# Sequence changes in a nanobody against a helix-turn-helix protein

The target was a helix-turn-helix domain-containing protein from Hyphomicrobiales.

Target sequence: MTIDIDDMLGMAPAKKRRKARSSRGPLHDLLTQALPDFMHARDGVCDLDRLAEKLDMTRQGVYKWFKPGRANRIPAKQVEEIVKLSANQRKRGREFVPATREDFWQFLS

Starting nanobody, numbered sequentially along the chain: QVQLVESGGGLVQAGGSLTLSCVASGRTPRLLTMGWFRQAPGKEREFVAAIRRSDGITNYADSVKGRFTISRDDAKNTVYLQMNSLKPEETAVYYCAAIFSPDIIADPERYAYWGQGTQVTVSS

All structures and binding outcomes described here were computed, not measured.

## L32N and D103E

Against the target, the L32N/D103E variant was predicted to perform on par with its parent, the starting design. In CDR1, L32 had grazed target Q33, and N32 made only marginal contact with target Q33 and E95. Binder position 103, in CDR3, had no stable contact with either acidic side chain. Neither replacement was kept.

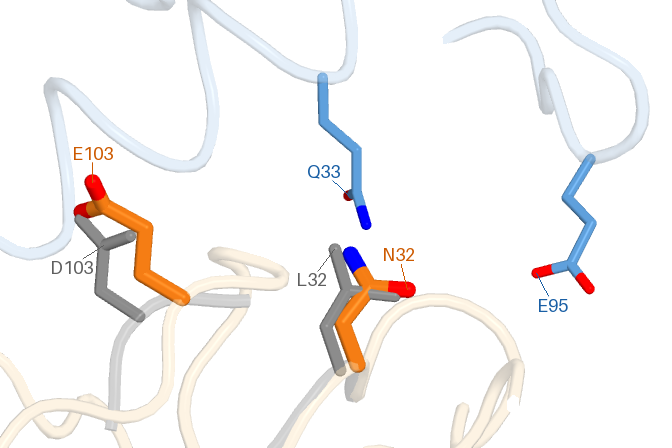
L32N and D103E with target Q33 and E95, showing old side chains in gray, new ones in orange and target residues in blue. Throughout, dashed lines are the polar contacts of just the one model drawn; the description keeps to bonds found in a majority of the models.

## E109M

With E109M swapped in, the modelled nanobody bound much like the parent. E109 in CDR3 had rested against target R70, whereas methionine only brushed target P26. The glutamate's contact therefore seemed to contribute little, and the parent was retained.

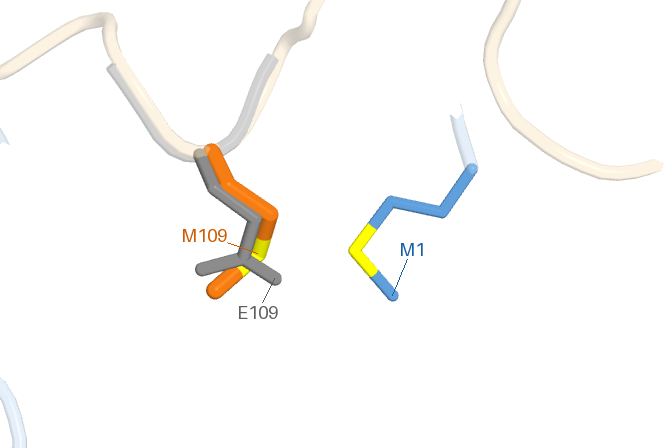
E109M with target M1, the old binder superimposed on the new pose.

## S101P and Y113R

For the S101P/Y113R variant, predicted affinity declined sharply. In the parent, these CDR3 residues had lightly touched target D29 and Q106, respectively. The variant could not be placed reliably and was dropped. Proline restricts the backbone and may have distorted the loop, but the arginine could also have been responsible.

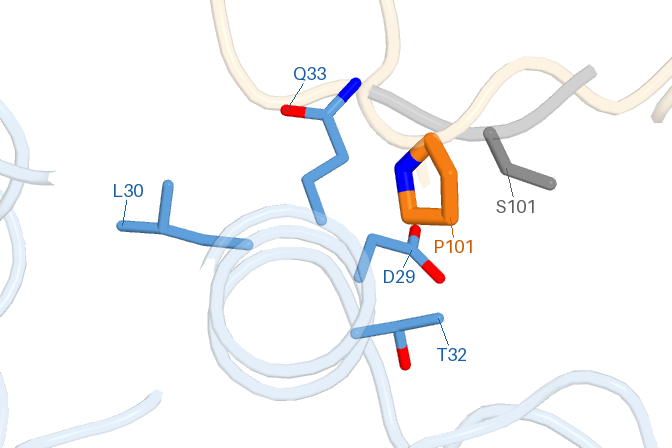
S101P superimposed on the parent's pose, with target D29, L30, T32 and Q33.

## R30K and R110L

The computed affinity conferred by R30K and R110L trailed the parent's by a wide margin. R30 in CDR1 had lain against target L30, Q33 and V97, hydrogen-bonded to the backbone of target V97 and P98, and formed a salt bridge with target D103. R110 in CDR3 had a hydrogen bond to target S23 and a salt bridge to target D29.

No dependable pose emerged, and the pair was discarded. Lysine keeps the charge but lacks arginine's flat array of hydrogen-bond donors, while leucine offers neither, so either loss could have mattered.

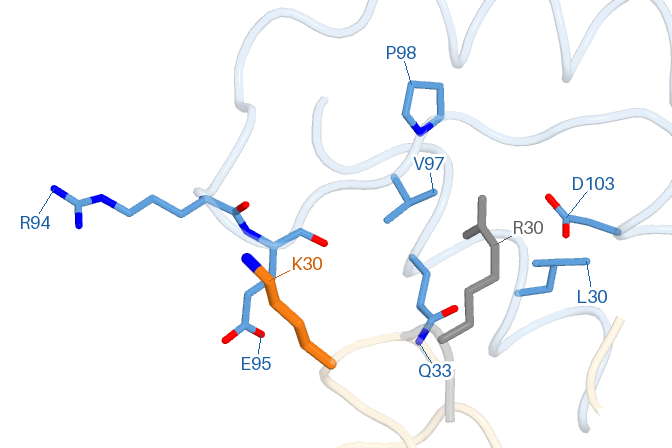
R30K superimposed on the parent's pose, with target residues including L30, Q33, V97, P98 and D103.

## T33S

The T33S variant was predicted to perform better than the parent. This CDR1 position had no lasting contact before or after losing its methyl group, so the contacts did not explain the gain. The variant became the new parent.

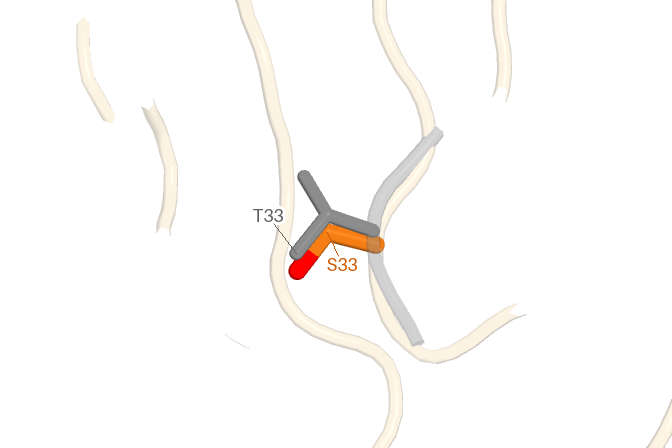
T33S, with no target residue near enough to show.

## I99R and E109D

Swapping in I99R and E109D gave a stronger predicted binder. In CDR3, I99 had only skimmed target D29, but R99 formed a salt bridge with it. E109, which in this parent lay against target G69, gave way to a shorter aspartate that packed and paired with target R70. Meanwhile, binder R110 lost its hydrogen bond to target S23 and its salt bridge to target D29.

Each new side chain met an opposite charge, a plausible source of the gain, though their contributions could not be separated. Both were carried forward.

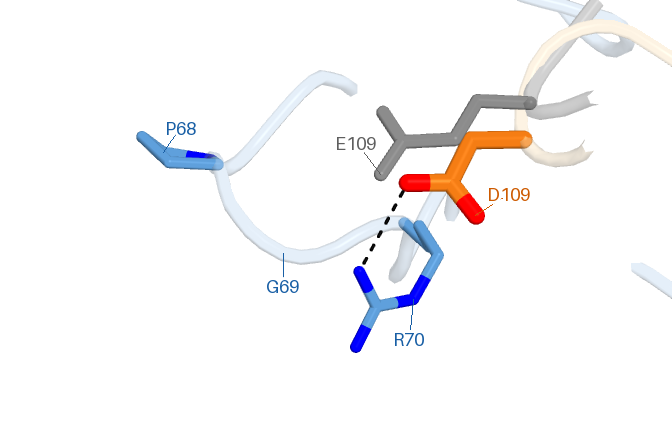
E109D with target P68, G69 and R70.

## F100Y and S101D

For the F100Y/S101D variant, modelled affinity fell steeply. Y100 preserved the contacts F100 had made from CDR3, including those with target L30 and F107. However, where neutral S101 had sat against target D29, D101 put two negative charges close together. The pose shifted, and binder R27 lost its hydrogen bond to the backbone of target P98. Repulsion was a likely cause, although the added tyrosine hydroxyl could not be excluded. The parent stayed.

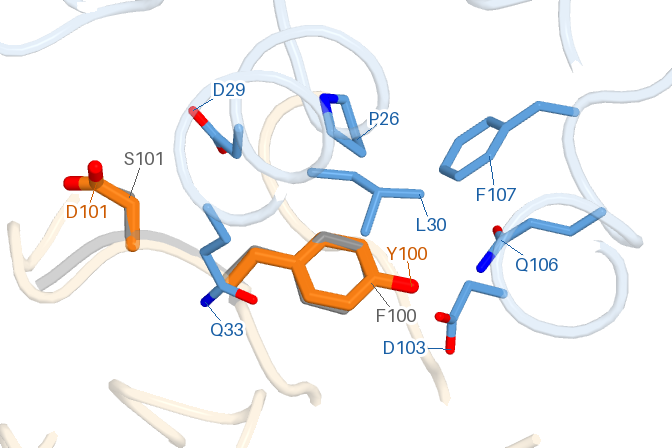
F100Y and S101D with target residues including D29, L30, Q33 and F107.

## S101R and Y111F

The affinity predicted with S101R and Y111F was far below the parent's. R101 still lay against target D29 and reached the backbone of target G44 with a hydrogen bond, but binder F100 lost its packing with target F107. Binder position 111 grazed target P26 with either ring. The long arginine may have disturbed its neighbour's fit despite carrying a charge suited to the site. Neither replacement was adopted.

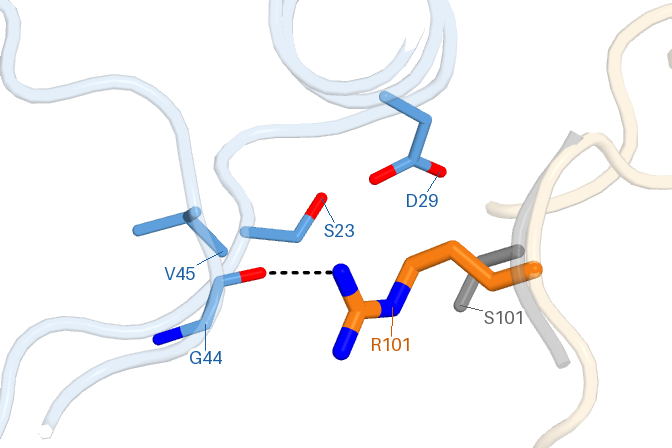
S101R with target S23, D29, G44 and V45.

## S101G

Against the target, the S101G variant performed worse than the parent in the prediction. Glycine gave up most of serine's contact with target D29, and the return of binder R110's bonds to target S23 and D29 did not compensate. Serine, which was retained, probably supplied useful packing or limited the loop's flexibility.

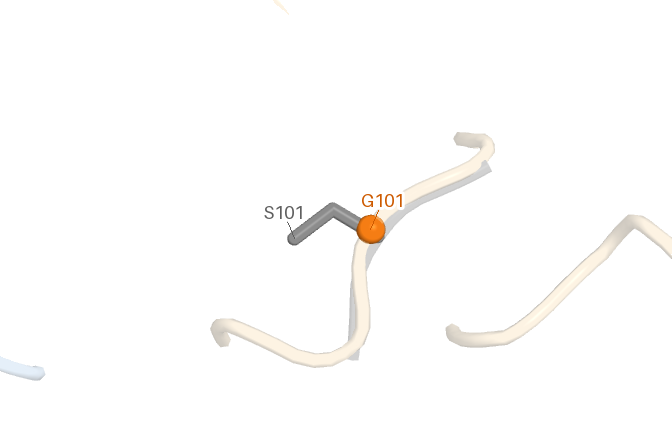
S101G, with the old binder superimposed on the new pose and no target residue near enough to show.

## D109W and Y111L

With D109W and Y111L swapped in, the nanobody ended up a much weaker predicted binder. Tryptophan removed the charge that had paired with target R70, and leucine replaced a ring that had lightly touched target P26. The lost salt bridge and added bulk were plausible causes, but no reliable pose was available to check them. The pair was rejected.

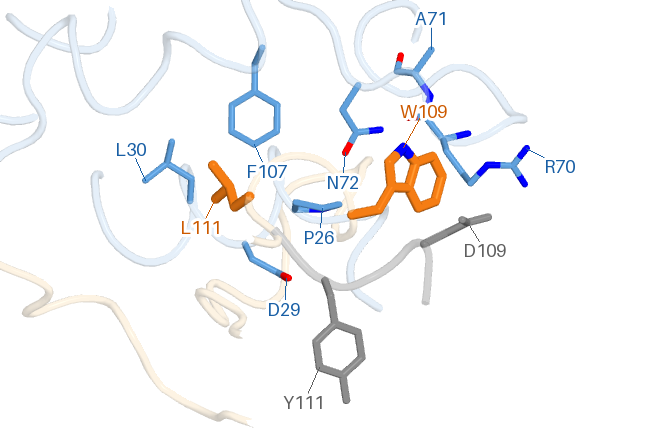
D109W and Y111L superimposed on the parent's pose, with target residues including P26 and R70.

## I57S

For the I57S variant, computed affinity held steady. Neither isoleucine nor serine at this CDR2 position made a persistent contact, consistent with a site outside the interface. The parent was unchanged.

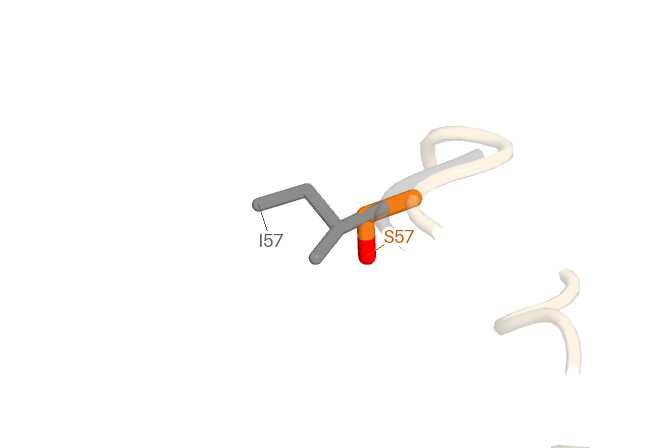
I57S, with no target residue close enough to draw.

## R30Y and S101Y

The expected affinity with R30Y and S101Y fell far short of the parent's. Y30 kept much of arginine's packing and hydrogen-bonded to the backbone of target V97 and A99, but lost the salt bridge to target D103 and the hydrogen bonds to target Q33 and P98. Y101 extended past target D29 to G44 and V45. These extra contacts apparently could not offset the lost arginine network, the bulk at binder position 101, or both. The variant was set aside.

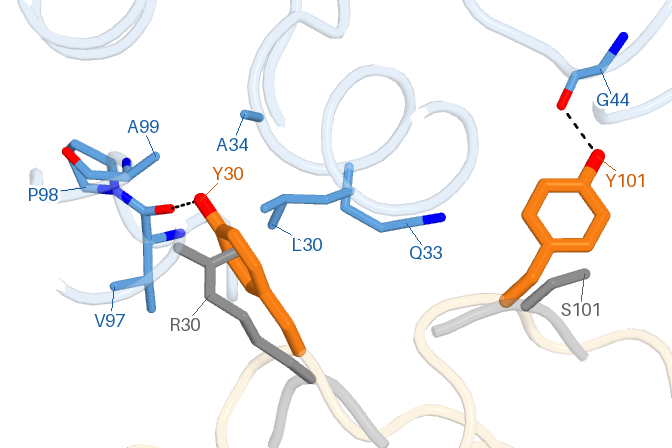
R30Y and S101Y with target residues including Q33, G44, V97 and A99.

## F100W and D109S

The F100W/D109S variant was predicted to perform far worse than the parent. F100 had fitted against target D29, L30 and F107, where tryptophan may have been too large, and serine could not reproduce D109's salt bridge to target R70. Without a trustworthy pose, both explanations remained tentative. Neither replacement was kept.

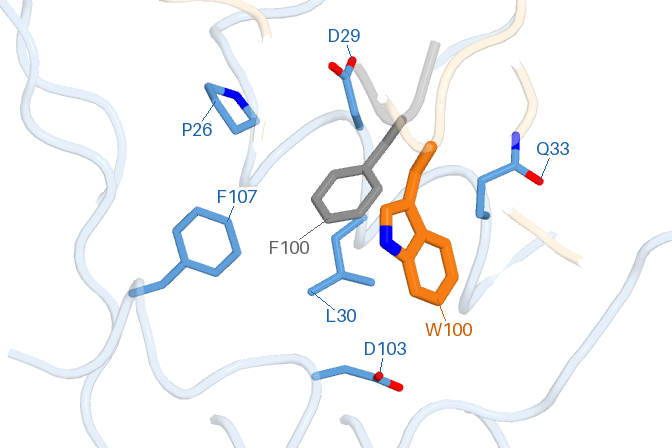
F100W with target residues including D29, L30, Q33 and F107.

## F100G and A112S

Swapping in F100G and A112S left a much weaker binder in the model. G100 lost the ring's packing and the backbone hydrogen bond to target Q33. S112 only brushed target P26 and Q106, whereas the backbone of A112 had hydrogen-bonded to the latter. Uncovering the hydrophobic patch at target L30 and F107 probably hurt, though that effect was not isolated. The parent was retained.

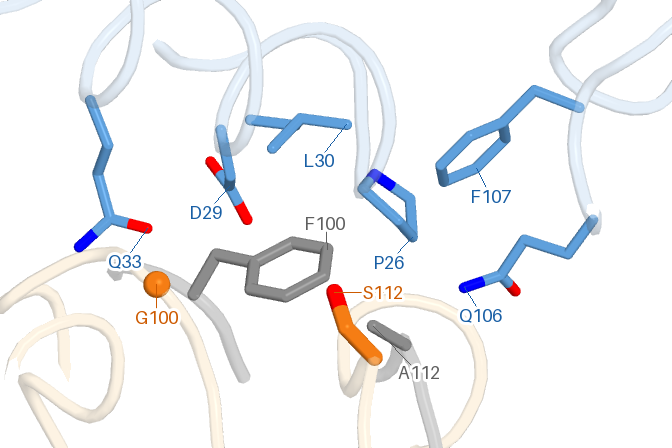
F100G and A112S with target residues including L30, Q33, Q106 and F107.

## P29S and I105T

For the P29S/I105T variant, predicted affinity improved. Neither position 29 in CDR1 nor position 105 in CDR3 held a stable contact before or after, and binder R27 lost its hydrogen bond to the backbone of target P98. The contacts thus left the gain unexplained. Both replacements entered the parent.

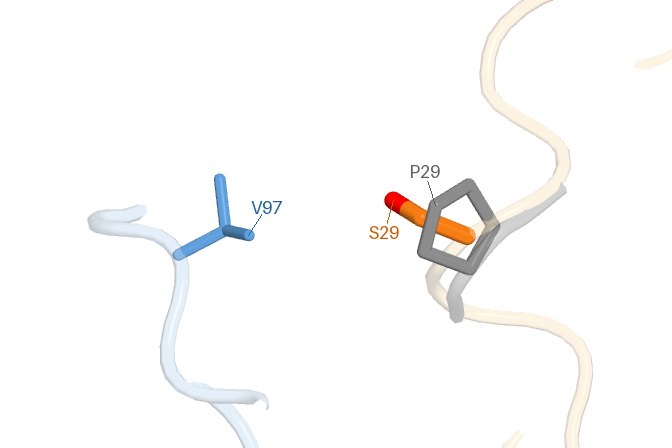
P29S with target V97.

## R99K and Y111F

The modelled affinity conferred by R99K and Y111F roughly equalled the parent's. K99 lost the salt bridge to target D29, but binder R110 took it over, which may have compensated. F111 grazed target P26 as tyrosine had. Its apparent tolerance here pointed to S101R as the likelier problem in the earlier S101R/Y111F variant. Neither replacement was carried forward.

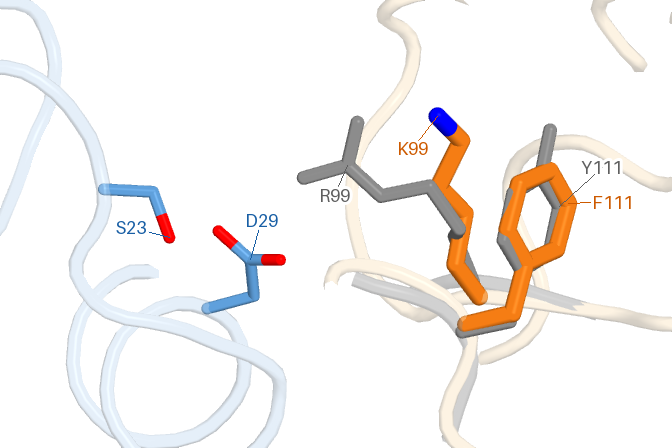
R99K and Y111F with target S23 and D29.

## The resulting design

The best design combined P29S, T33S, I99R, I105T and E109D. It was predicted to bind far better than the start, with a confidently modelled interface.

Final sequence: QVQLVESGGGLVQAGGSLTLSCVASGRTSRLLSMGWFRQAPGKEREFVAAIRRSDGITNYADSVKGRFTISRDDAKNTVYLQMNSLKPEETAVYYCAARFSPDITADPDRYAYWGQGTQVTVSS

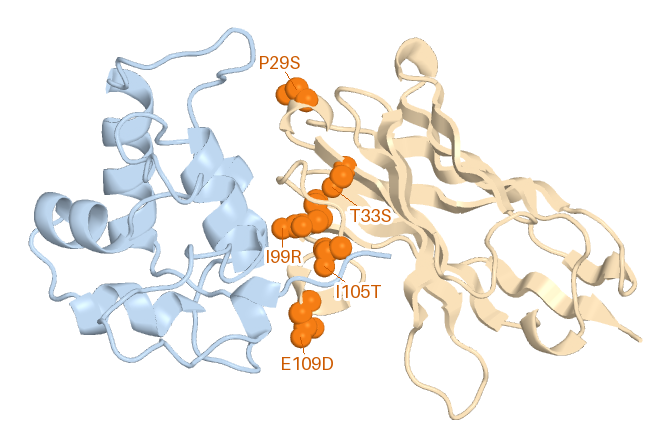
The final complex, with the target in pale blue, the binder in pale orange and side chains that differ from the start as orange spheres.

## What this target wants from a binder

In CDR1, the predictions favored arginine at position 30, combining packing, hydrogen bonds to the target backbone and a salt bridge to target D103. Binder R27 paired with the same aspartate but was never varied.

In CDR3, they favored phenylalanine at 100 against target L30 and F107, and a small, neutral serine at 101 beside target D29. That aspartate also took a positive partner, either binder R99 or R110. Aspartate at binder position 109 complemented target R70, and the backbone of binder A112 bonded to target Q106. Away from the contacts, binder S33 and the S29/T105 pair were favored for reasons that remained unclear.

The changes to avoid, according to the predictions, were replacing binder R30 or F100, putting proline, glycine, charge or bulk at 101, and removing the charge of D109. Apart from S101G, these warnings came from paired replacements, so blame for any single residue remained an inference.